Client: The target is a bacterial YCII-related domain-containing protein, and the binder is a nanobody.
Target sequence: MNYYALTYKTADNYLEERPKYRAEHLKLATEFVEKGYLVLGGAMENPADEALLIFKAESDKIAISFAENDPYVKNGLVKLWSVRKWNVVVNSFEK
Starting nanobody: QVQLVESGGGSVQAGGSLRLSCAASGYIYEIYYSAWFRQAPGKGDERVAVIYTSDGDTNYADSVKGRFTISQDNAKNTVYLQMNSLKPEDTALYYCASLILEPGDQLRRNWGQGTQVTVSS

Folding the sequences together gives this model.
């Protein structure tokens, strides 16, 4: 199992448009949590111009699938996204 | 601050039925989903059912599928778990959790304290 970081750079309309898609986005997130893939997720504050989602999976394909199915991505609330393998050196959740 | 309060637990014989309720109170802008979990002695938590508020979609653990039904009354901010054909292995502390948008754009997963269900053979 590896860790992957999905980063979003949000579009200027993110906060304005988010209520339209937030229920569907959170349902997707909850499904990935229940499958054991999504560990943490959230937007930055002041400003809310980035989001970080941390996945625990065998490959980056899980995080890529999340982004490709995310209504925030599909509806233009995210202007750029990327997935990188995260070499976790310190992990208080696991030994 | 939001509070979730469960009710409807108790003791029944195998084959019996119970209906659990989970009422949310406080300043609530939106509930995105509600779920029922159970914790049997010496075991980890198991999510037995979830309902997504906006589309009404549901999902169940295999161990309860066909016997348990989750439902919601959005006007009362209440979610229910109808438990039929109860088995001794359904004995657990049942608690609800809801993902709730509170004032100040505070999105939180809230938990109740739980209600005990005991099924005797």
């Amino acid at each position: 199992m590896n860790y992957y970081a999905l980063t979003y750079k949000t579009a200027d309309n993110y906060l304005e448009e988010r209520p339209k898609y937030r229920a569907e986005h959170l349902k997707l997130a909850t499904e990935f949590v229940e499958k054991g893939y999504l560990v943490l997720g959230g937007a930055m504050e002041n400003p809310a111009d980035e989001a970080l989602l941390i996945f625990k999976a065998e490959s980056d394909k899980i995080a890529i699938s999340f982004a490709e199915n995310d209504p925030y991505v599909k509806n233009g609330l995210v202007k750029l996204w990327s997935v990188r393998k995260w070499n976790v050196v310190v992990n208080s959740f696991e030994k | 601050q939001v509070q979730l309060v469960e009710s409807g637990g108790g003791s029944v014989q195998a084959g019996g039925s119970l209906r659990l309720s989970c009422a949310a109170s406080g300043y609530i802008y939106e509930i995105y989903y509600s779920a029922w979990f159970r914790q049997a002695p010496g075991k980890g938590d198991e999510r037995v059912a979830v309902i997504y508020t906006s589309d009404g979609d549901t999902n169940y653990a295999d161990s309860v599928k066909g016997r348990f039904t989750i439902s919601q009354d959005n006007a009362k901010n209440t979610v229910y778990l109808q438990m039929n054909s109860l088995k001794p292995e359904d004995t657990a502390l049942y608690y609800c959790a809801s993902l709730i948008l509170e004032p100040g754009d505070q999105l939180r997963r809230n938990w109740g304290q739980g209600t005990q269900v005991t099924v005797s053979s």
How does this starting design sit?

Consultant: Numbering runs sequentially along each chain. The nanobody lies against a helical stretch of the target, from R22 to E34, that mixes charged residues with the greasy L26 and the small, polar T30. In CDR1, binder Y32 rests against the target's R22, A23 and L26, while Y33 covers T30. In CDR2, Y52 lies over K27 and T30, and D55 and D57 form salt bridges with K27. In CDR3, L99 and L107 meet L26, and D105 pairs with R18 and R22. Framework R47 forms a salt bridge with E34. Nothing here is measured in a lab: the structures are predicted, and each effect is called from a structure prediction model's own interface score.

Client: Take Y33F first. What does that substitution change?

Consultant: It removes the hydroxyl of binder Y33, which sits over the target's T30, and keeps the ring. The mutant is inferior by the score, so the starting design remains the parent. The model finds no reliable placement for F33, so its contacts can't be read. A likely reason is that a purely greasy ring suits this polar spot less well than tyrosine.

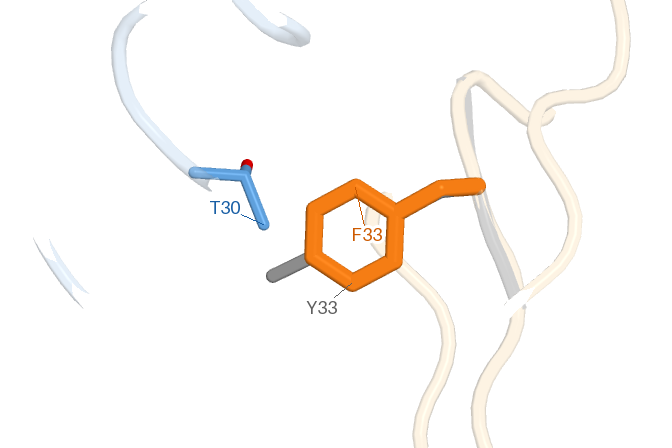
Y33F, laid onto the earlier pose, with the old side chain in gray, the new one in orange and the target's T30 in blue. Throughout, dashed lines are the polar contacts of just the one model drawn; only those that persist from model to model count as bonds in the text.

Client: And I100V, in CDR3?

Consultant: I100 has no steady contact with the target. By the score, the mutant is on par with the parent, which stays in place. V100 makes no steady contact either. Swapping one greasy side chain for a slightly smaller one probably matters little where neither meets the target.

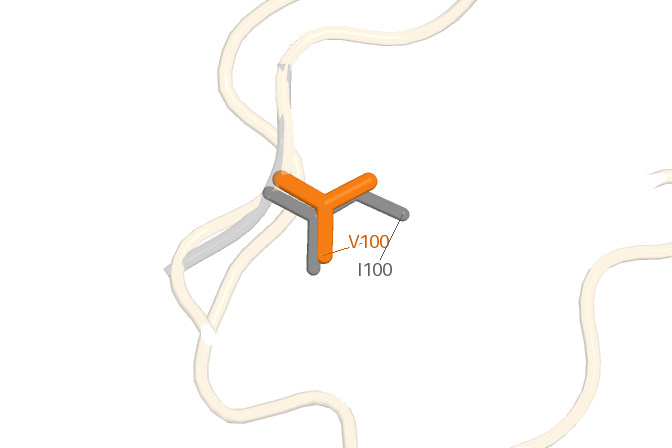
I100V, with no target residue close enough to be drawn.

Client: What about Y32K in CDR1?

Consultant: Y32 is the tyrosine lying across the target's R22, A23 and L26. Here the mutant is far inferior by the score, and the parent is unchanged. No trustworthy pose emerges for K32. Lysine gives up the aromatic surface and brings a positive charge close to R22, which probably repels it.

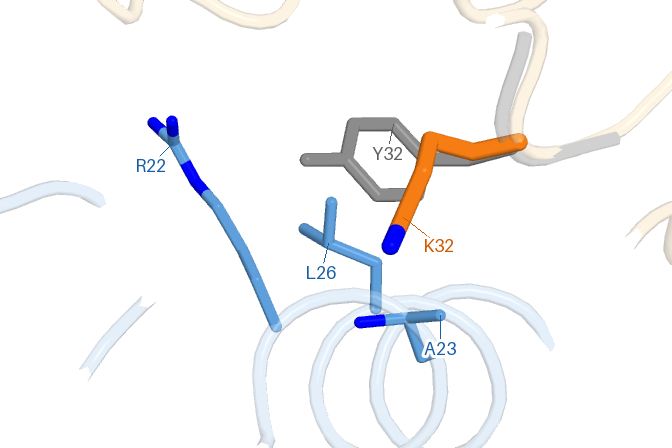
Y32K, laid onto the earlier pose, with the target's R22, A23 and L26.

Client: Next is a pair, D55F/L107Q.

Consultant: D55 forms a salt bridge with the target's K27, and L107 rests on L26. With both replaced, the mutant is far inferior by the score; the parent holds. The interface can't be placed with confidence. The pair gives up a charge partner for K27 and a greasy partner for L26, a plausible cause, though nothing here says which loss weighs more.

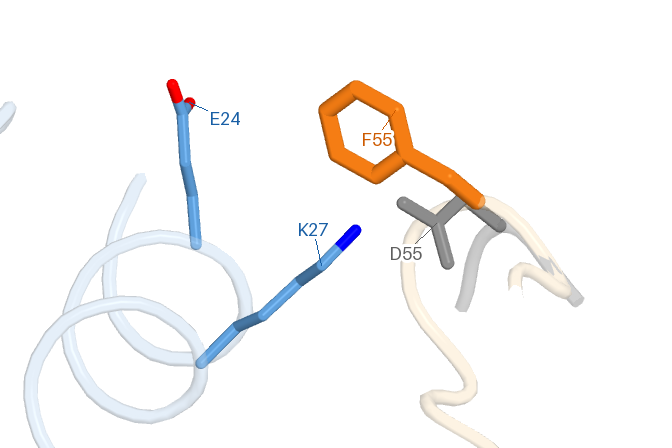
D55F, laid onto the earlier pose, with the target's E24 and K27.

Client: Another CDR2 pair: Y52F/S54D.

Consultant: Y52 covers the target's K27 and T30, while S54 only grazes A23. The score makes this mutant inferior, and the parent carries on. Neither new residue has a dependable position. Losing the hydroxyl of Y52 may hurt near such polar neighbors, but the two substitutions come together, so the share of S54D is unknown.

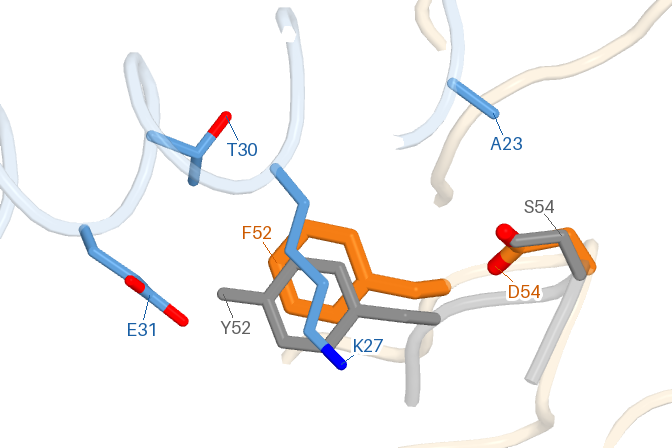
Y52F/S54D, with the target's A23, K27, T30 and E31.

Client: How does L99A fare?

Consultant: L99 is a CDR3 leucine resting on the target's L26. Cutting it back to alanine leaves a mutant that is far inferior by the score, so the parent stays. The model no longer settles on a believable pose. Alanine is probably too small to fill the greasy contact with L26.

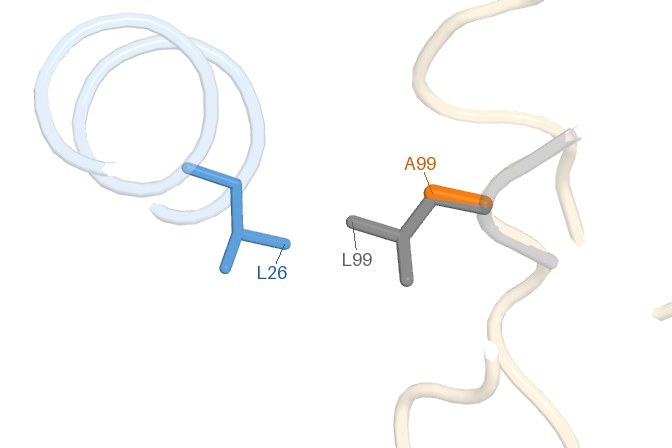
L99A, laid onto the earlier pose, with the target's L26.

Client: Back to position 33, this time with Y33R.

Consultant: Y33 still covers the target's T30 in the parent, and arginine would put a long, positively charged chain there. By the score this mutant is far inferior, and it is not carried forward. R33 has no reliable placement. E34 is nearby and negative, yet any attraction to it evidently doesn't rescue the interface; a bulky charged chain may simply fit poorly.

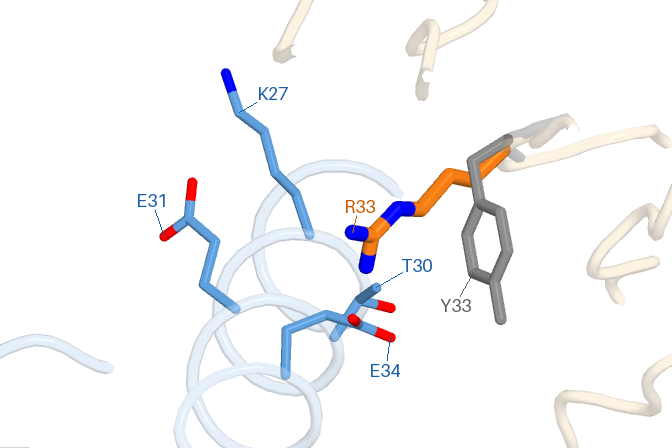
Y33R, laid onto the earlier pose, with the target's K27, T30, E31 and E34.

Client: And Y33S/D55M together?

Consultant: Y33 contacts T30, and D55 holds its salt bridge with K27. The double mutant is far superior by the score and becomes the new parent. The whole pose shifts. S33 now hydrogen-bonds to the target's E34 and lies against it, whereas M55 has no steady contact. Y32 leaves R22 and A23 for K27 and T30, keeping L26, and R47 adds a hydrogen bond to the backbone of E34. A small hydroxyl side chain probably lets the two surfaces settle differently, but the pair is not separated, so S33 can't take all the credit.

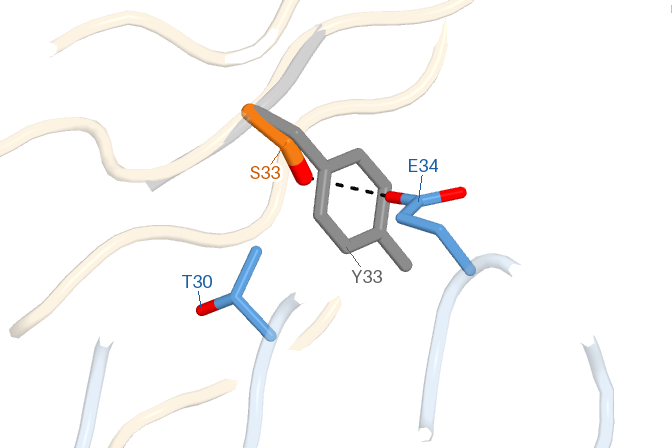
Y33S, with the old binder laid onto the new pose, and the target's T30 and E34.

Client: From that parent, what does S33F/S54D do?

Consultant: S33 hydrogen-bonds to E34, and in the shifted pose S54 hydrogen-bonds to the target's K27 and rests on it. The mutant is far inferior by the score, leaving the parent as it was. Neither F33 nor D54 can be placed with confidence. Phenylalanine is bulky and can't hydrogen-bond through its side chain, which likely costs the E34 contact; the part played by S54D stays open.

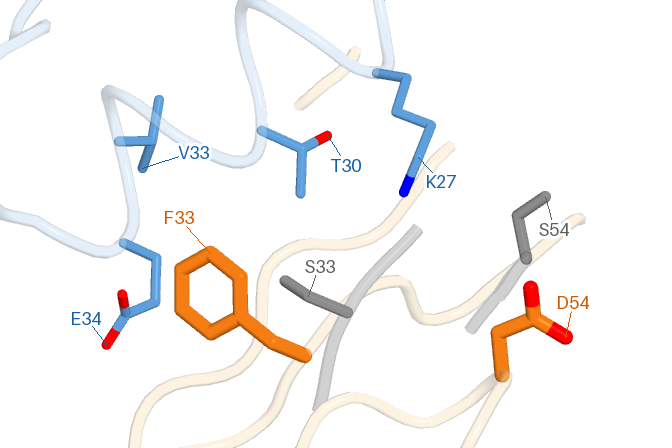
S33F/S54D, with the target's K27, T30, V33 and E34.

Client: Then G104D, in CDR3?

Consultant: G104 makes no steady contact with the target. The score puts mutant and parent on par, so the substitution is not adopted. D104 doesn't reach the target steadily either, which fits the lack of effect.

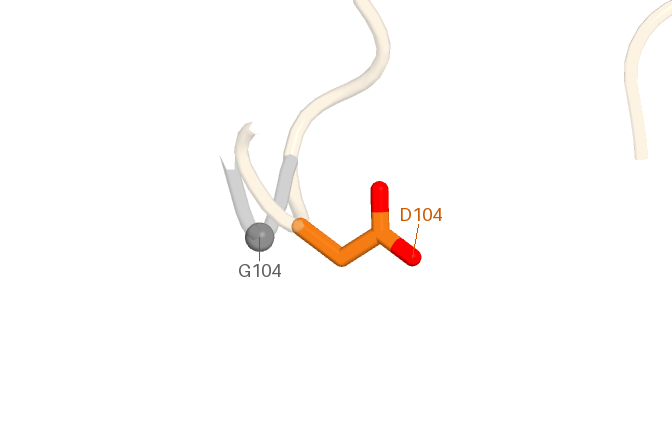
G104D, with no target residue close enough to be drawn.

Client: What of L101E/D105Q?

Consultant: L101 lightly touches the target's R22 and L26, and D105 forms a salt bridge with R22. Together the substitutions give a mutant far inferior by the score, and the parent remains. No dependable contacts survive. Glutamine is uncharged, so it can't replace the salt bridge, and glutamate is a poor match for greasy L26; the two effects can't be told apart.

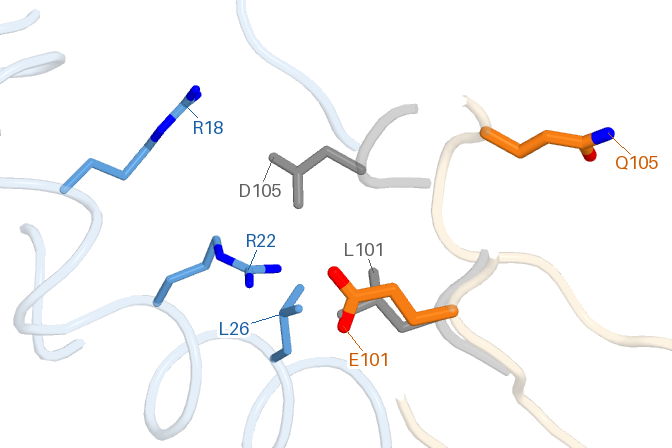
L101E/D105Q, laid onto the earlier pose, with the target's R18, R22 and L26.

Client: Now S54D/G104D.

Consultant: S54 hydrogen-bonds to K27 and lies against it, while G104 stays clear of the target. This mutant is superior by the score and is the new parent. D54 keeps touching K27 and now forms a salt bridge with it; D104 still has no steady contact. The backbone of D105 also gains a hydrogen bond to R22. Since G104D alone changes nothing, the gain probably comes mostly from S54D, whose negative charge suits K27.

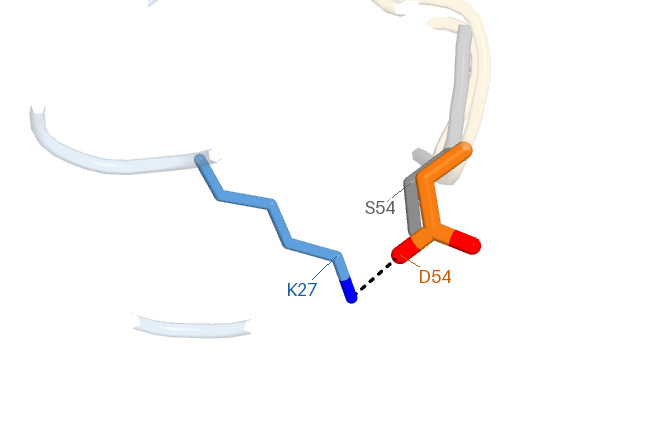
S54D, with the target's K27.

Client: And L101S/D105N?

Consultant: L101 now rests properly on L26, and D105 holds R22 through both a salt bridge and its backbone hydrogen bond. The mutant is far inferior by the score, and the parent is retained. S101 only brushes R22 and L26. N105 still hydrogen-bonds to R22 and lies against it, but the salt bridge is gone. Less greasy contact and a lost charge pair are the likely causes, in unknown proportion.

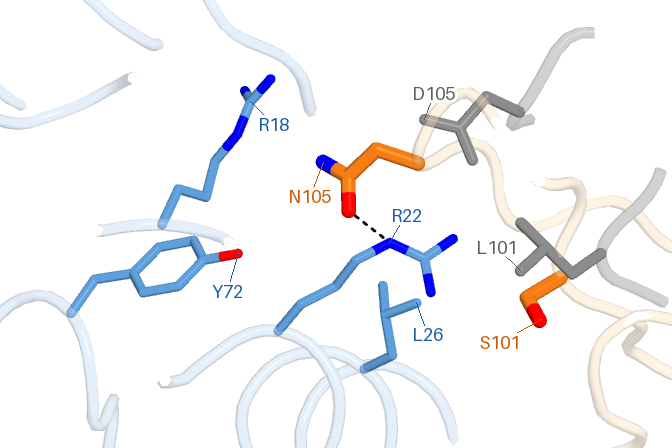
L101S/D105N, with the target's R18, R22, L26 and Y72.

Client: What about V50L, in CDR2?

Consultant: V50 lies against the target's E34. The mutant is superior by the score, so L50 is carried forward in the new parent. L50 touches the same residue, so the listed contacts alone don't explain the gain. Leucine's slightly larger greasy side chain may cover more surface there.

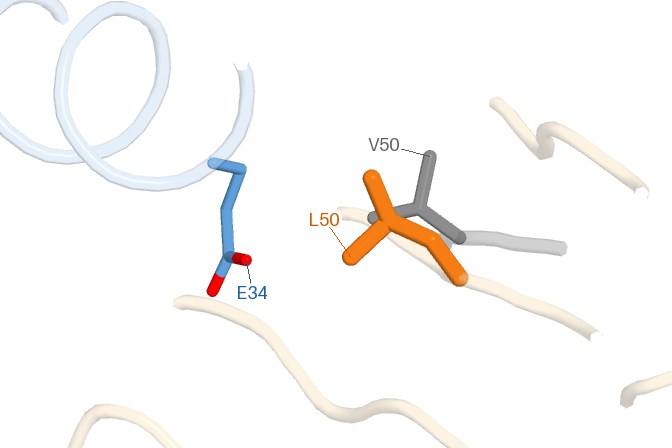
V50L, with the target's E34.

Client: S33K puts a positive charge near E34. Does that help?

Consultant: S33 currently hydrogen-bonds to E34 and rests on it. By the score, the lysine mutant is far inferior, and the parent keeps S33. K33 has no reliable pose. Opposite charges might suggest a match, so charge alone doesn't explain this; lysine's length may be the problem where a small side chain already fits.

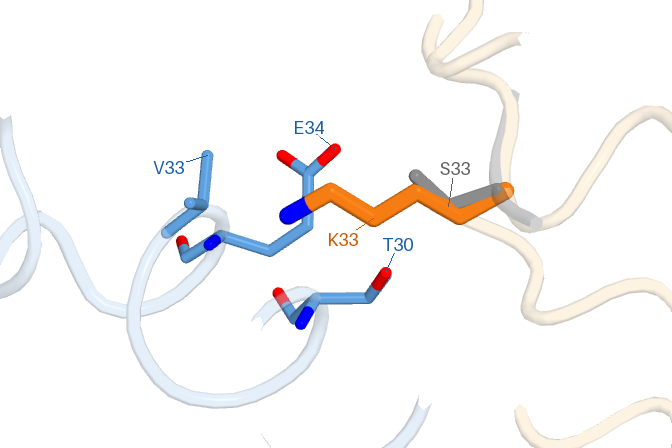
S33K, laid onto the earlier pose, with the target's T30, V33 and E34.

Client: And Y52R/D54Y?

Consultant: Y52 now spans the target's T30, E31 and E34, and D54 holds K27 by contact and salt bridge. The mutant is far inferior by the score, so the parent stands. R52 gains a salt bridge with E31 but loses the broad tyrosine contact; Y54 still touches K27 without pairing with its charge. One new salt bridge probably doesn't repay both losses.

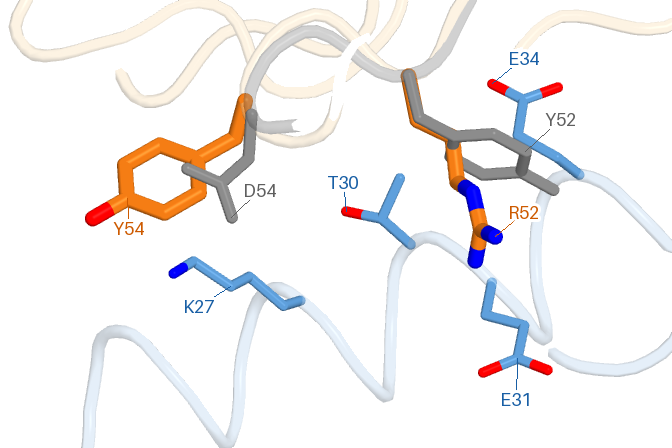
Y52R/D54Y, with the target's K27, T30, E31 and E34.

Client: Which design leads overall, then?

Consultant: The parent carrying Y33S/V50L/S54D/D55M/G104D, which is far superior to the starting design by the score, with a confidently predicted interface.
Final nanobody: QVQLVESGGGSVQAGGSLRLSCAASGYIYEIYSSAWFRQAPGKGDERVALIYTDMGDTNYADSVKGRFTISQDNAKNTVYLQMNSLKPEDTALYYCASLILEPDDQLRRNWGQGTQVTVSS

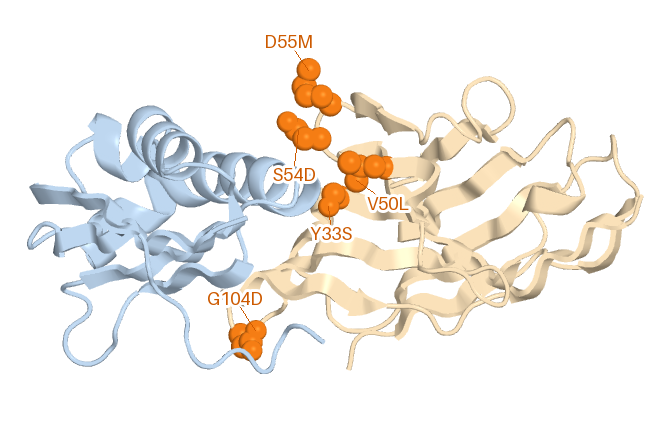
The whole final complex, with the target in pale blue, the binder in pale orange and the changed side chains as orange spheres.

Client: So what does this target want from a binder?

Consultant: The predictions favor side chains matched closely to the helix. At 33, they favor a small hydroxyl residue beside E34; phenylalanine, arginine and lysine all fare badly, though serine's gain arrives together with D55M. At 32, keep the tyrosine over L26, K27 and T30, and avoid lysine. Tyrosine also looks best at 52, with doubt, since both alternatives come in pairs. Leucine at 50 is preferred to valine against E34.

For charge, aspartate at 54 suits K27 in the shifted pose, and aspartate at 105 suits R22; uncharged replacements at 105 fare badly, but always alongside a change at L101. R47 and R109 both pair with E34 in the final model, though neither is tested by substitution. For greasy contact, keep L99, which alanine can't replace, and probably L101, near L26. Positions 100 and 104 tolerate the changes tried because they stay off the target. Above all, avoid trimming the leucines that meet the helix, and don't expect an added charge to make up for a lost fit.